User: The target is a bacterial nucleotidyltransferase: MSRDTNLYLRDMVEACSRIAEYADGRDSADIFGDRKRRDAILWNLLVLGEAAKGVPADVRARFPAIEWRKIAGFRDVLAHGYFGLDEDIVWDVIENKLPGLLTLLRDAAV
The starting antibody Fv, numbered sequentially along each chain: VH: QVQLVESGAEVKKPGSSVKVSCKASGGSFSRFRISWVRQAPGRGLEWMGRFILNYGTANYAQNFPGRVTITADKSTSTVYMELRSLTSDDTAVYYCARDGMTGTFGVWGQGTMVTVSS VL: AIRMTQSPSTLSASVGDRVTITCRASQTISIALAWYQQKPGKAPKLLIYDTFFLQSGVPSRFSGSGSGTEFTLTISSLQPDDFATYYCQQLYQTSPVTFGQGTRLEIK

Reply: All structures and binding changes here are computed predictions, not measurements.

User: Is predicted binding worse or better with heavy Arg33His/Arg98Ala?

Reply: Far worse, and no reliable complex emerges. Arg33 has no stable contact, but Arg98 in CDR-H3 forms a salt bridge and a hydrogen bond with target Asp24. Alanine can supply neither, which may contribute.

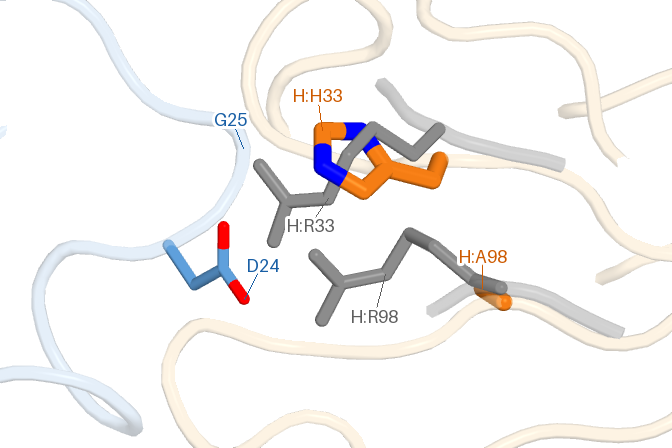
Heavy Arg33His/Arg98Ala overlaid on the earlier pose near target Asp24 and Gly25, with old side chains gray, new ones orange and target residues blue. Dashes in these pictures mark polar contacts in a single prediction; the text goes by what most predictions agree on, which may be fewer bonds.

User: Tell me whether heavy Gly27Ala/Ser28Tyr/Arg33Trp gains or loses affinity.

Reply: It loses much of its predicted affinity. In CDR-H1, Gly27 grazes target Gly25, while Ser28 pairs backbones with Gly25 and rests against target Arg26. Larger residues might disturb this close approach, but the variant's placement is too uncertain to tell.

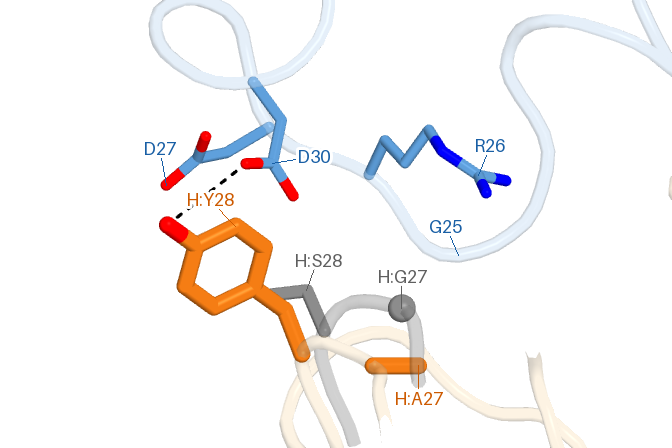
Heavy Gly27Ala/Ser28Tyr beside target Gly25, Arg26, Asp27 and Asp30.

User: Would heavy Phe32Asp/Arg98Asn with light Leu91His be preferred over the incumbent?

Reply: No, the starting design is predicted to bind far better, and the variant finds no dependable position. Phe32 lies against target Gly25, and Leu91 brushes target Arg106. Removing Arg98's positive charge while adding a negative one plausibly suits target Asp24 poorly.

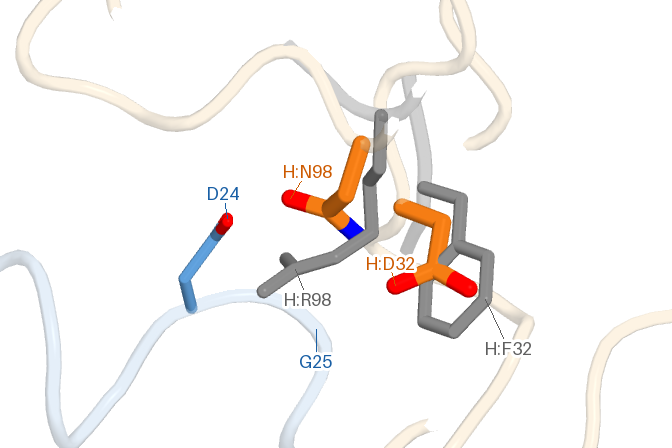
Heavy Phe32Asp/Arg98Asn near target Asp24 and Gly25.

User: Claim: light Tyr49Gln/Phe53Tyr makes a better binder. Agree or disagree?

Reply: Disagree; it is modelled as far worse, with no credible binding geometry. Framework Tyr49 touches target Ser17, and CDR-L2 Phe53 covers target Arg10, Val13 and Glu14. Losing one ring and making the other more polar may weaken packing along this helix.

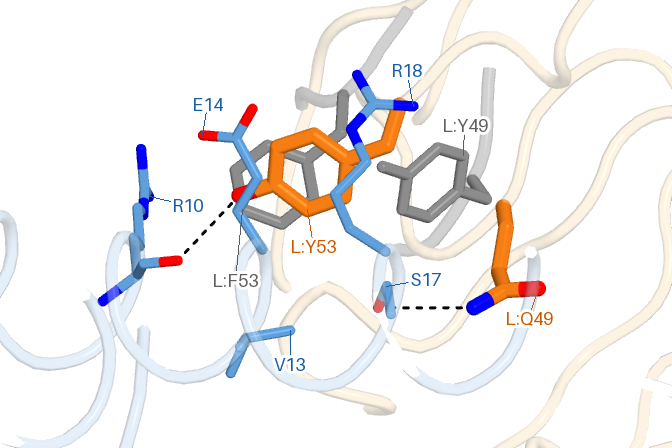
Light Tyr49Gln/Phe53Tyr near target Arg10, Val13, Glu14 and Ser17.

User: Is heavy Gly27Ser with light Asp50Ser/Phe53Leu going to bind worse?

Reply: Yes, far worse in the prediction, which leaves the complex unresolved. Asp50 hydrogen-bonds to target Ser17 and pairs with target Arg106's charge. Serine cannot keep that salt bridge, and leucine lacks Phe53's flat face; either could matter.

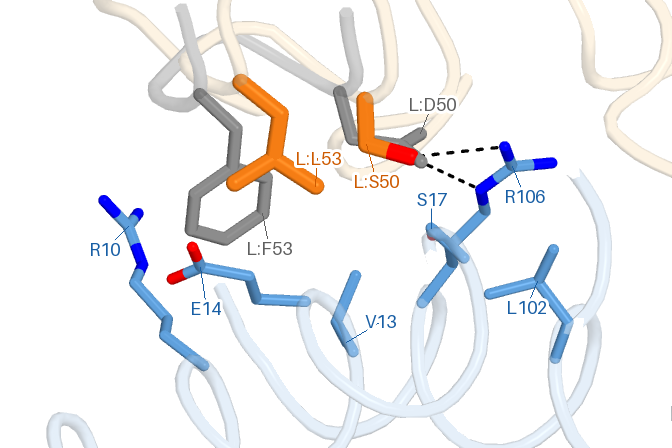
Light Asp50Ser/Phe53Leu near target Val13, Ser17 and Arg106.

User: Is complex formation favoured or disfavoured by heavy Ser28Ile/Thr102Ile with light Gln93Pro?

Reply: Favoured, as computed, so this becomes the incumbent. Ile28 keeps the backbone bond to target Gly25 and extends its packing to target Asp27. Heavy Ile102 retains threonine's contacts with target Ser17, Leu102 and Arg106, perhaps suiting the leucine better by being nonpolar. Pro93 makes no steady contact here, and heavy Arg98 loses its hydrogen bond to target Asp24's backbone. No single mutation can take the credit.

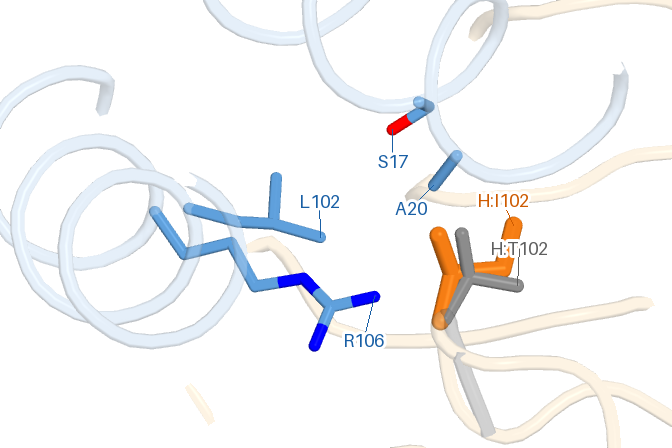
Heavy Thr102Ile among target Ser17, Ala20, Leu102 and Arg106.

User: Does heavy Ile28Gln with light Ile31Val make binding worse or better?

Reply: Far worse, by prediction. Gln28 keeps its contacts and adds a hydrogen bond to target Asp30. But in CDR-L1, the shorter Val31 loses target Val13 and Ala109, holding only Arg106. That lost hydrophobic packing may outweigh the new bond.

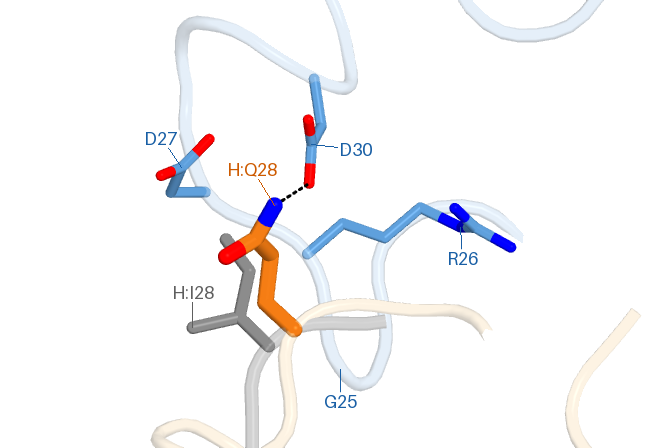
Heavy Ile28Gln beside target Gly25, Arg26, Asp27 and Asp30.

User: Does heavy Arg31Phe with light Tyr49Asp gain or lose affinity?

Reply: Predicted affinity falls sharply, and no clear docking remains. Arg31 lies along target Gly25, Arg26, Asp27 and Trp91 and forms a salt bridge with Glu95, which phenylalanine cannot do. Asp49 also replaces the ring at target Ser17 with a charge, on a rather acidic helix.

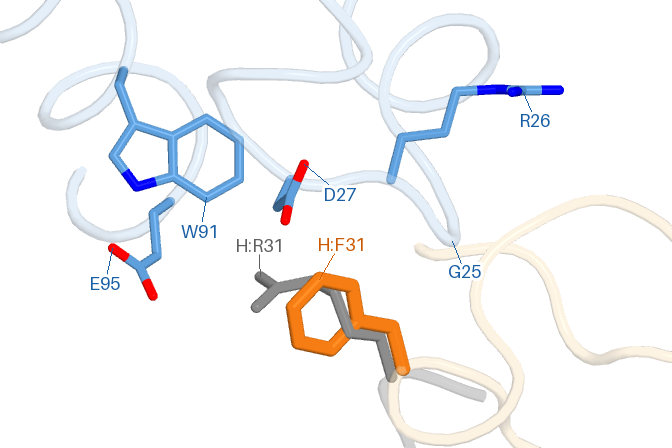
Heavy Arg31Phe near target Arg26, Trp91 and Glu95.

User: Would heavy Asn54Lys with light Ser30Gly be preferred over the incumbent?

Reply: Yes, it is predicted to bind better, and both mutations carry forward. In CDR-H2, Lys54 forms a salt bridge with target Glu95, where asparagine had no steady contact. Gly30 gives up serine's hydrogen bond to target Asp107, but light Tyr92 gains one, and light Ile31 and Leu91 gain backbone bonds with target Arg106. Glycine may let these loops settle closer, though its share cannot be separated from lysine's.

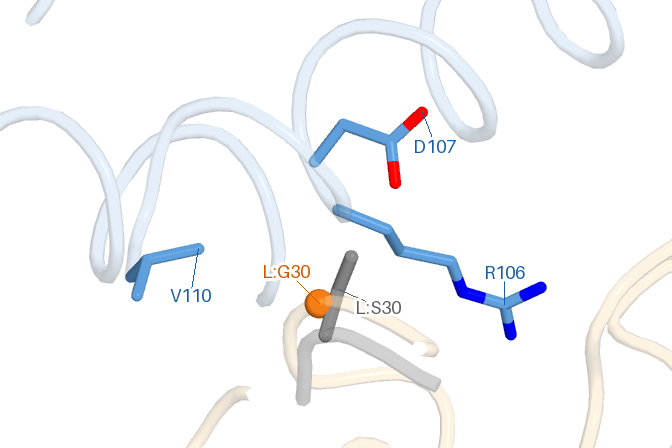
Light Ser30Gly near target Arg106, Asp107 and Val110.

User: Claim: heavy Ile28Thr/Gly100Ser improves on the incumbent. Agree or disagree?

Reply: Disagree; the computed binding is about equal, so the incumbent stays. Thr28 keeps the backbone bond to target Gly25 and trades packing on Asp27 for a hydrogen bond to Asp30, possibly an even exchange. Ser100, like glycine, only skims target Asp24.

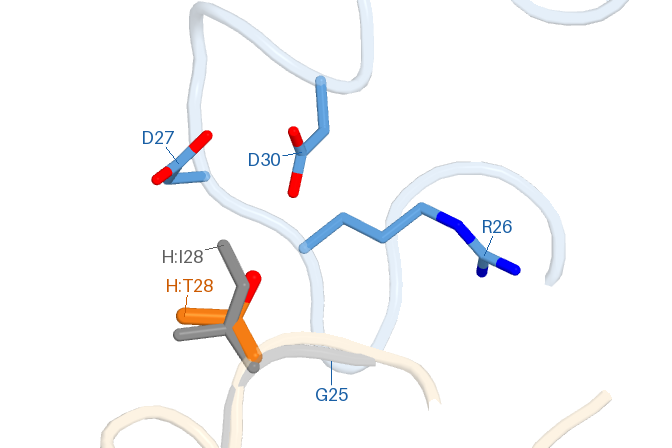
Heavy Ile28Thr beside target Gly25, Arg26, Asp27 and Asp30.

User: Is heavy Arg31His with light Phe52Tyr/Leu91Glu going to bind worse?

Reply: Yes, much worse as modelled, without a trustworthy structure. Histidine is shorter than arginine and mostly neutral, a poor substitute opposite target Glu95. The other mutations add polarity where Phe52 meets target Arg10 and Leu91 meets target Arg106. Their separate effects are unknown.

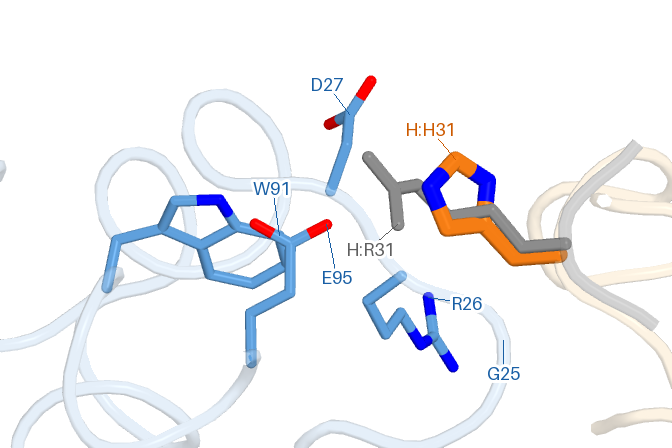
Heavy Arg31His near target Arg26, Trp91 and Glu95.

User: Does light Ala32Pro/Phe53Leu favour or disfavour complex formation?

Reply: The prediction strongly disfavours it. Leu53 holds only target Glu14, losing Arg10 and Val13. Pro32 still touches target Arg106, but light Ile31 and heavy Ile102 lose their backbone bonds to that residue. Proline may distort the loop while leucine covers less of the helix.

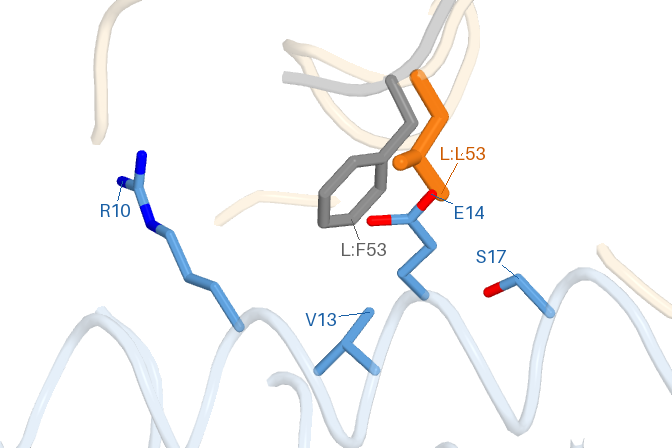
Light Phe53Leu near target Arg10, Val13, Glu14 and Ser17.

User: Is binding worse or better with heavy Arg98Ala/Ile102Leu?

Reply: Predicted to be worse. Ala98 loses the salt bridge with target Asp24. The new heavy Leu102 keeps target Ser17 but touches Ala20 instead of target Leu102, and light Leu91 loses its backbone bond to target Arg106. New packing elsewhere apparently fails to compensate.

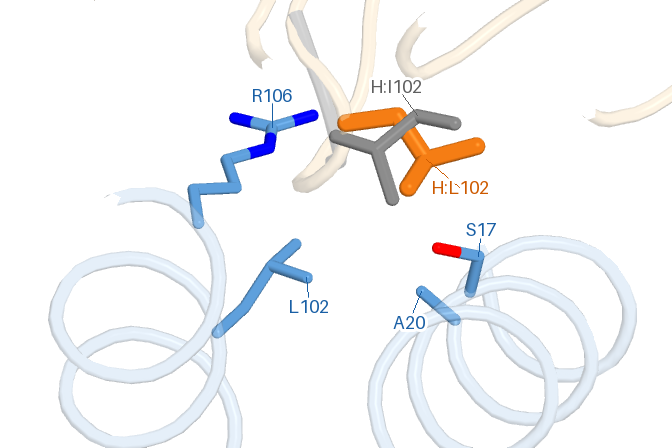
Heavy Ile102Leu among target Ser17, Ala20, Leu102 and Arg106.

User: Tell me whether heavy Gly100His with light Gly30Leu gains or loses affinity.

Reply: It is expected to lose heavily, and its orientation is unsettled. Gly100 sits just off target Asp24, and Gly30 just off target Arg106, Asp107 and Val110. Serine has been accommodated at both positions, so these bulkier side chains may crowd the interface.

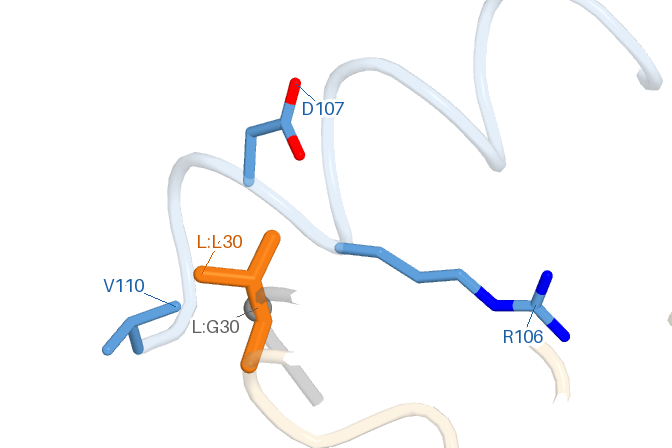
Light Gly30Leu near target Arg106, Asp107 and Val110.

User: Would light Ile31Met/Phe53Tyr/Tyr92Trp be preferred for engaging the target?

Reply: No, the incumbent is far ahead in predicted binding, and the variant has no convincing fit. Ile31 nestles among target Val13, Arg106 and Ala109, where flexible methionine may sit less well. Trp92 lacks the hydroxyl of Tyr92, which hydrogen-bonds to target Asp107, and Phe53's packing surface changes too.

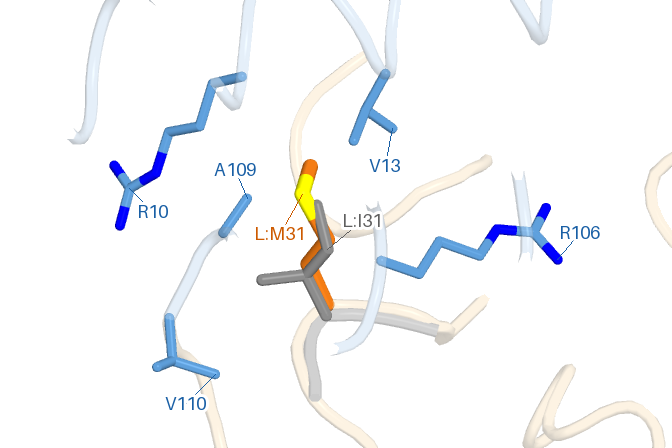
Light Ile31Met near target Val13, Arg106 and Ala109.

User: Claim: heavy Gly27Asn with light Ala32Trp/Phe53Arg binds better. Agree or disagree?

Reply: Disagree; it is computed to be far worse, with no firm arrangement. Tryptophan may not fit where little Ala32 meets target Arg106. Arg53 could pair with target Glu14, but would also bring positive charge to target Arg10 and Val13. Asn27's effect is unclear.

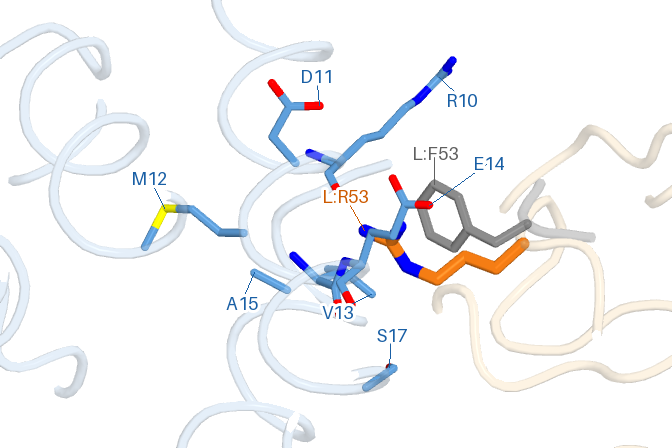
Light Phe53Arg overlaid on the earlier pose near target Arg10, Val13 and Glu14.

User: Is light Phe53Lys/Leu91Glu going to bind worse?

Reply: Yes, far worse by prediction, and no secure complex forms. Both new charges have potential partners, target Glu14 for lysine and target Arg106 for glutamate. Yet both replace nonpolar packing, which these sites may value more than charge pairing.

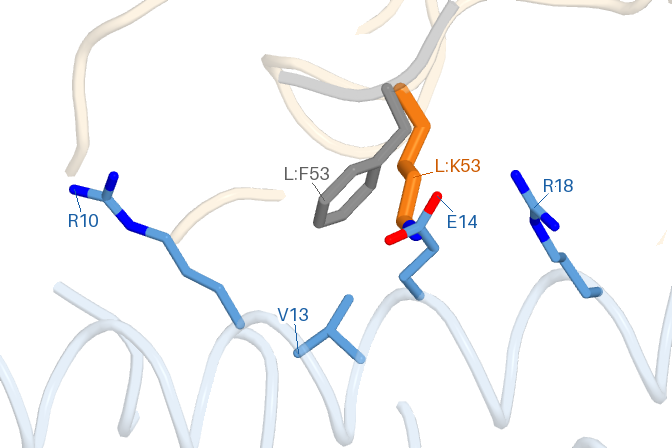
Light Phe53Lys overlaid on the earlier pose near target Arg10, Val13, Glu14 and Arg18.

User: Is complex formation favoured or disfavoured by heavy Ile28His/Met101Lys with light Phe53Tyr?

Reply: Disfavoured in the model. His28 exchanges target Asp27 for a hydrogen bond to Asp30. Lys101 keeps methionine's contacts with target Ala20 and Asp24 and adds a salt bridge to Glu95. Tyr53 hydrogen-bonds to target Arg10's backbone but stops packing against Arg10 and Val13. The polar gains seem not to repay the lost packing.

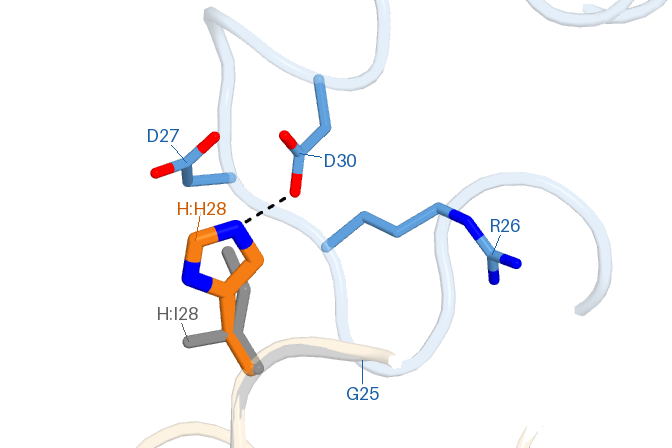
Heavy Ile28His beside target Gly25, Arg26, Asp27 and Asp30.

User: Which design is best overall, and what does this target want?

Reply: The best carries heavy Ser28Ile/Asn54Lys/Thr102Ile and light Ser30Gly/Gln93Pro. It has a confidently modelled interface and is predicted to bind far better than the start: VH: QVQLVESGAEVKKPGSSVKVSCKASGGIFSRFRISWVRQAPGRGLEWMGRFILKYGTANYAQNFPGRVTITADKSTSTVYMELRSLTSDDTAVYYCARDGMIGTFGVWGQGTMVTVSS VL: AIRMTQSPSTLSASVGDRVTITCRASQTIGIALAWYQQKPGKAPKLLIYDTFFLQSGVPSRFSGSGSGTEFTLTISSLQPDDFATYYCQQLYPTSPVTFGQGTRLEIK

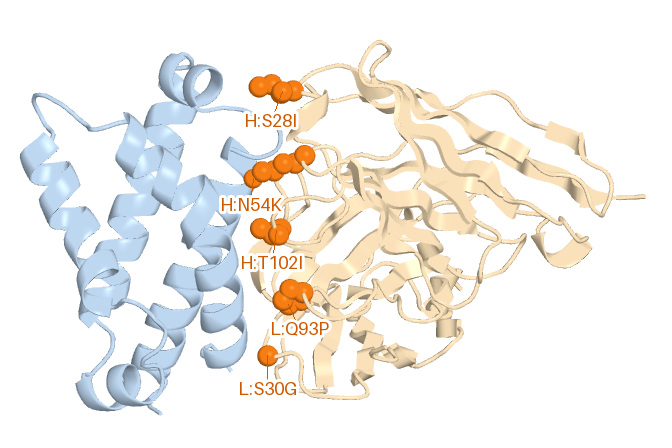
The whole final complex, with the target pale blue, the binder pale orange and side chains differing from the start as orange spheres.

Since mutations always come in groups, preferences at single positions are inferences. On the heavy chain, the predictions favour positive charges facing the target's acids: Arg31 and Lys54 at Glu95, and Arg98 at Asp24. Heavy Ile102 suits the patch at target Ser17 and Leu102. Heavy position 28 keeps its backbone bond to target Gly25 with several side chains, and isoleucine or threonine looks acceptable.

On the light chain, they favour Phe53 and Ile31 covering target Val13, with Tyr49 against target Ser17. Target Arg106 is a hub, met by Asp50's negative charge, Leu91's nonpolar side chain and several backbone bonds, while Tyr92 hydrogen-bonds to neighbouring Asp107.

The predictions argue against bulk at heavy 27 and 100 or light 30 and 32, against removing the contacting arginines, and against trading the packing around target Val13 for extra polar contacts.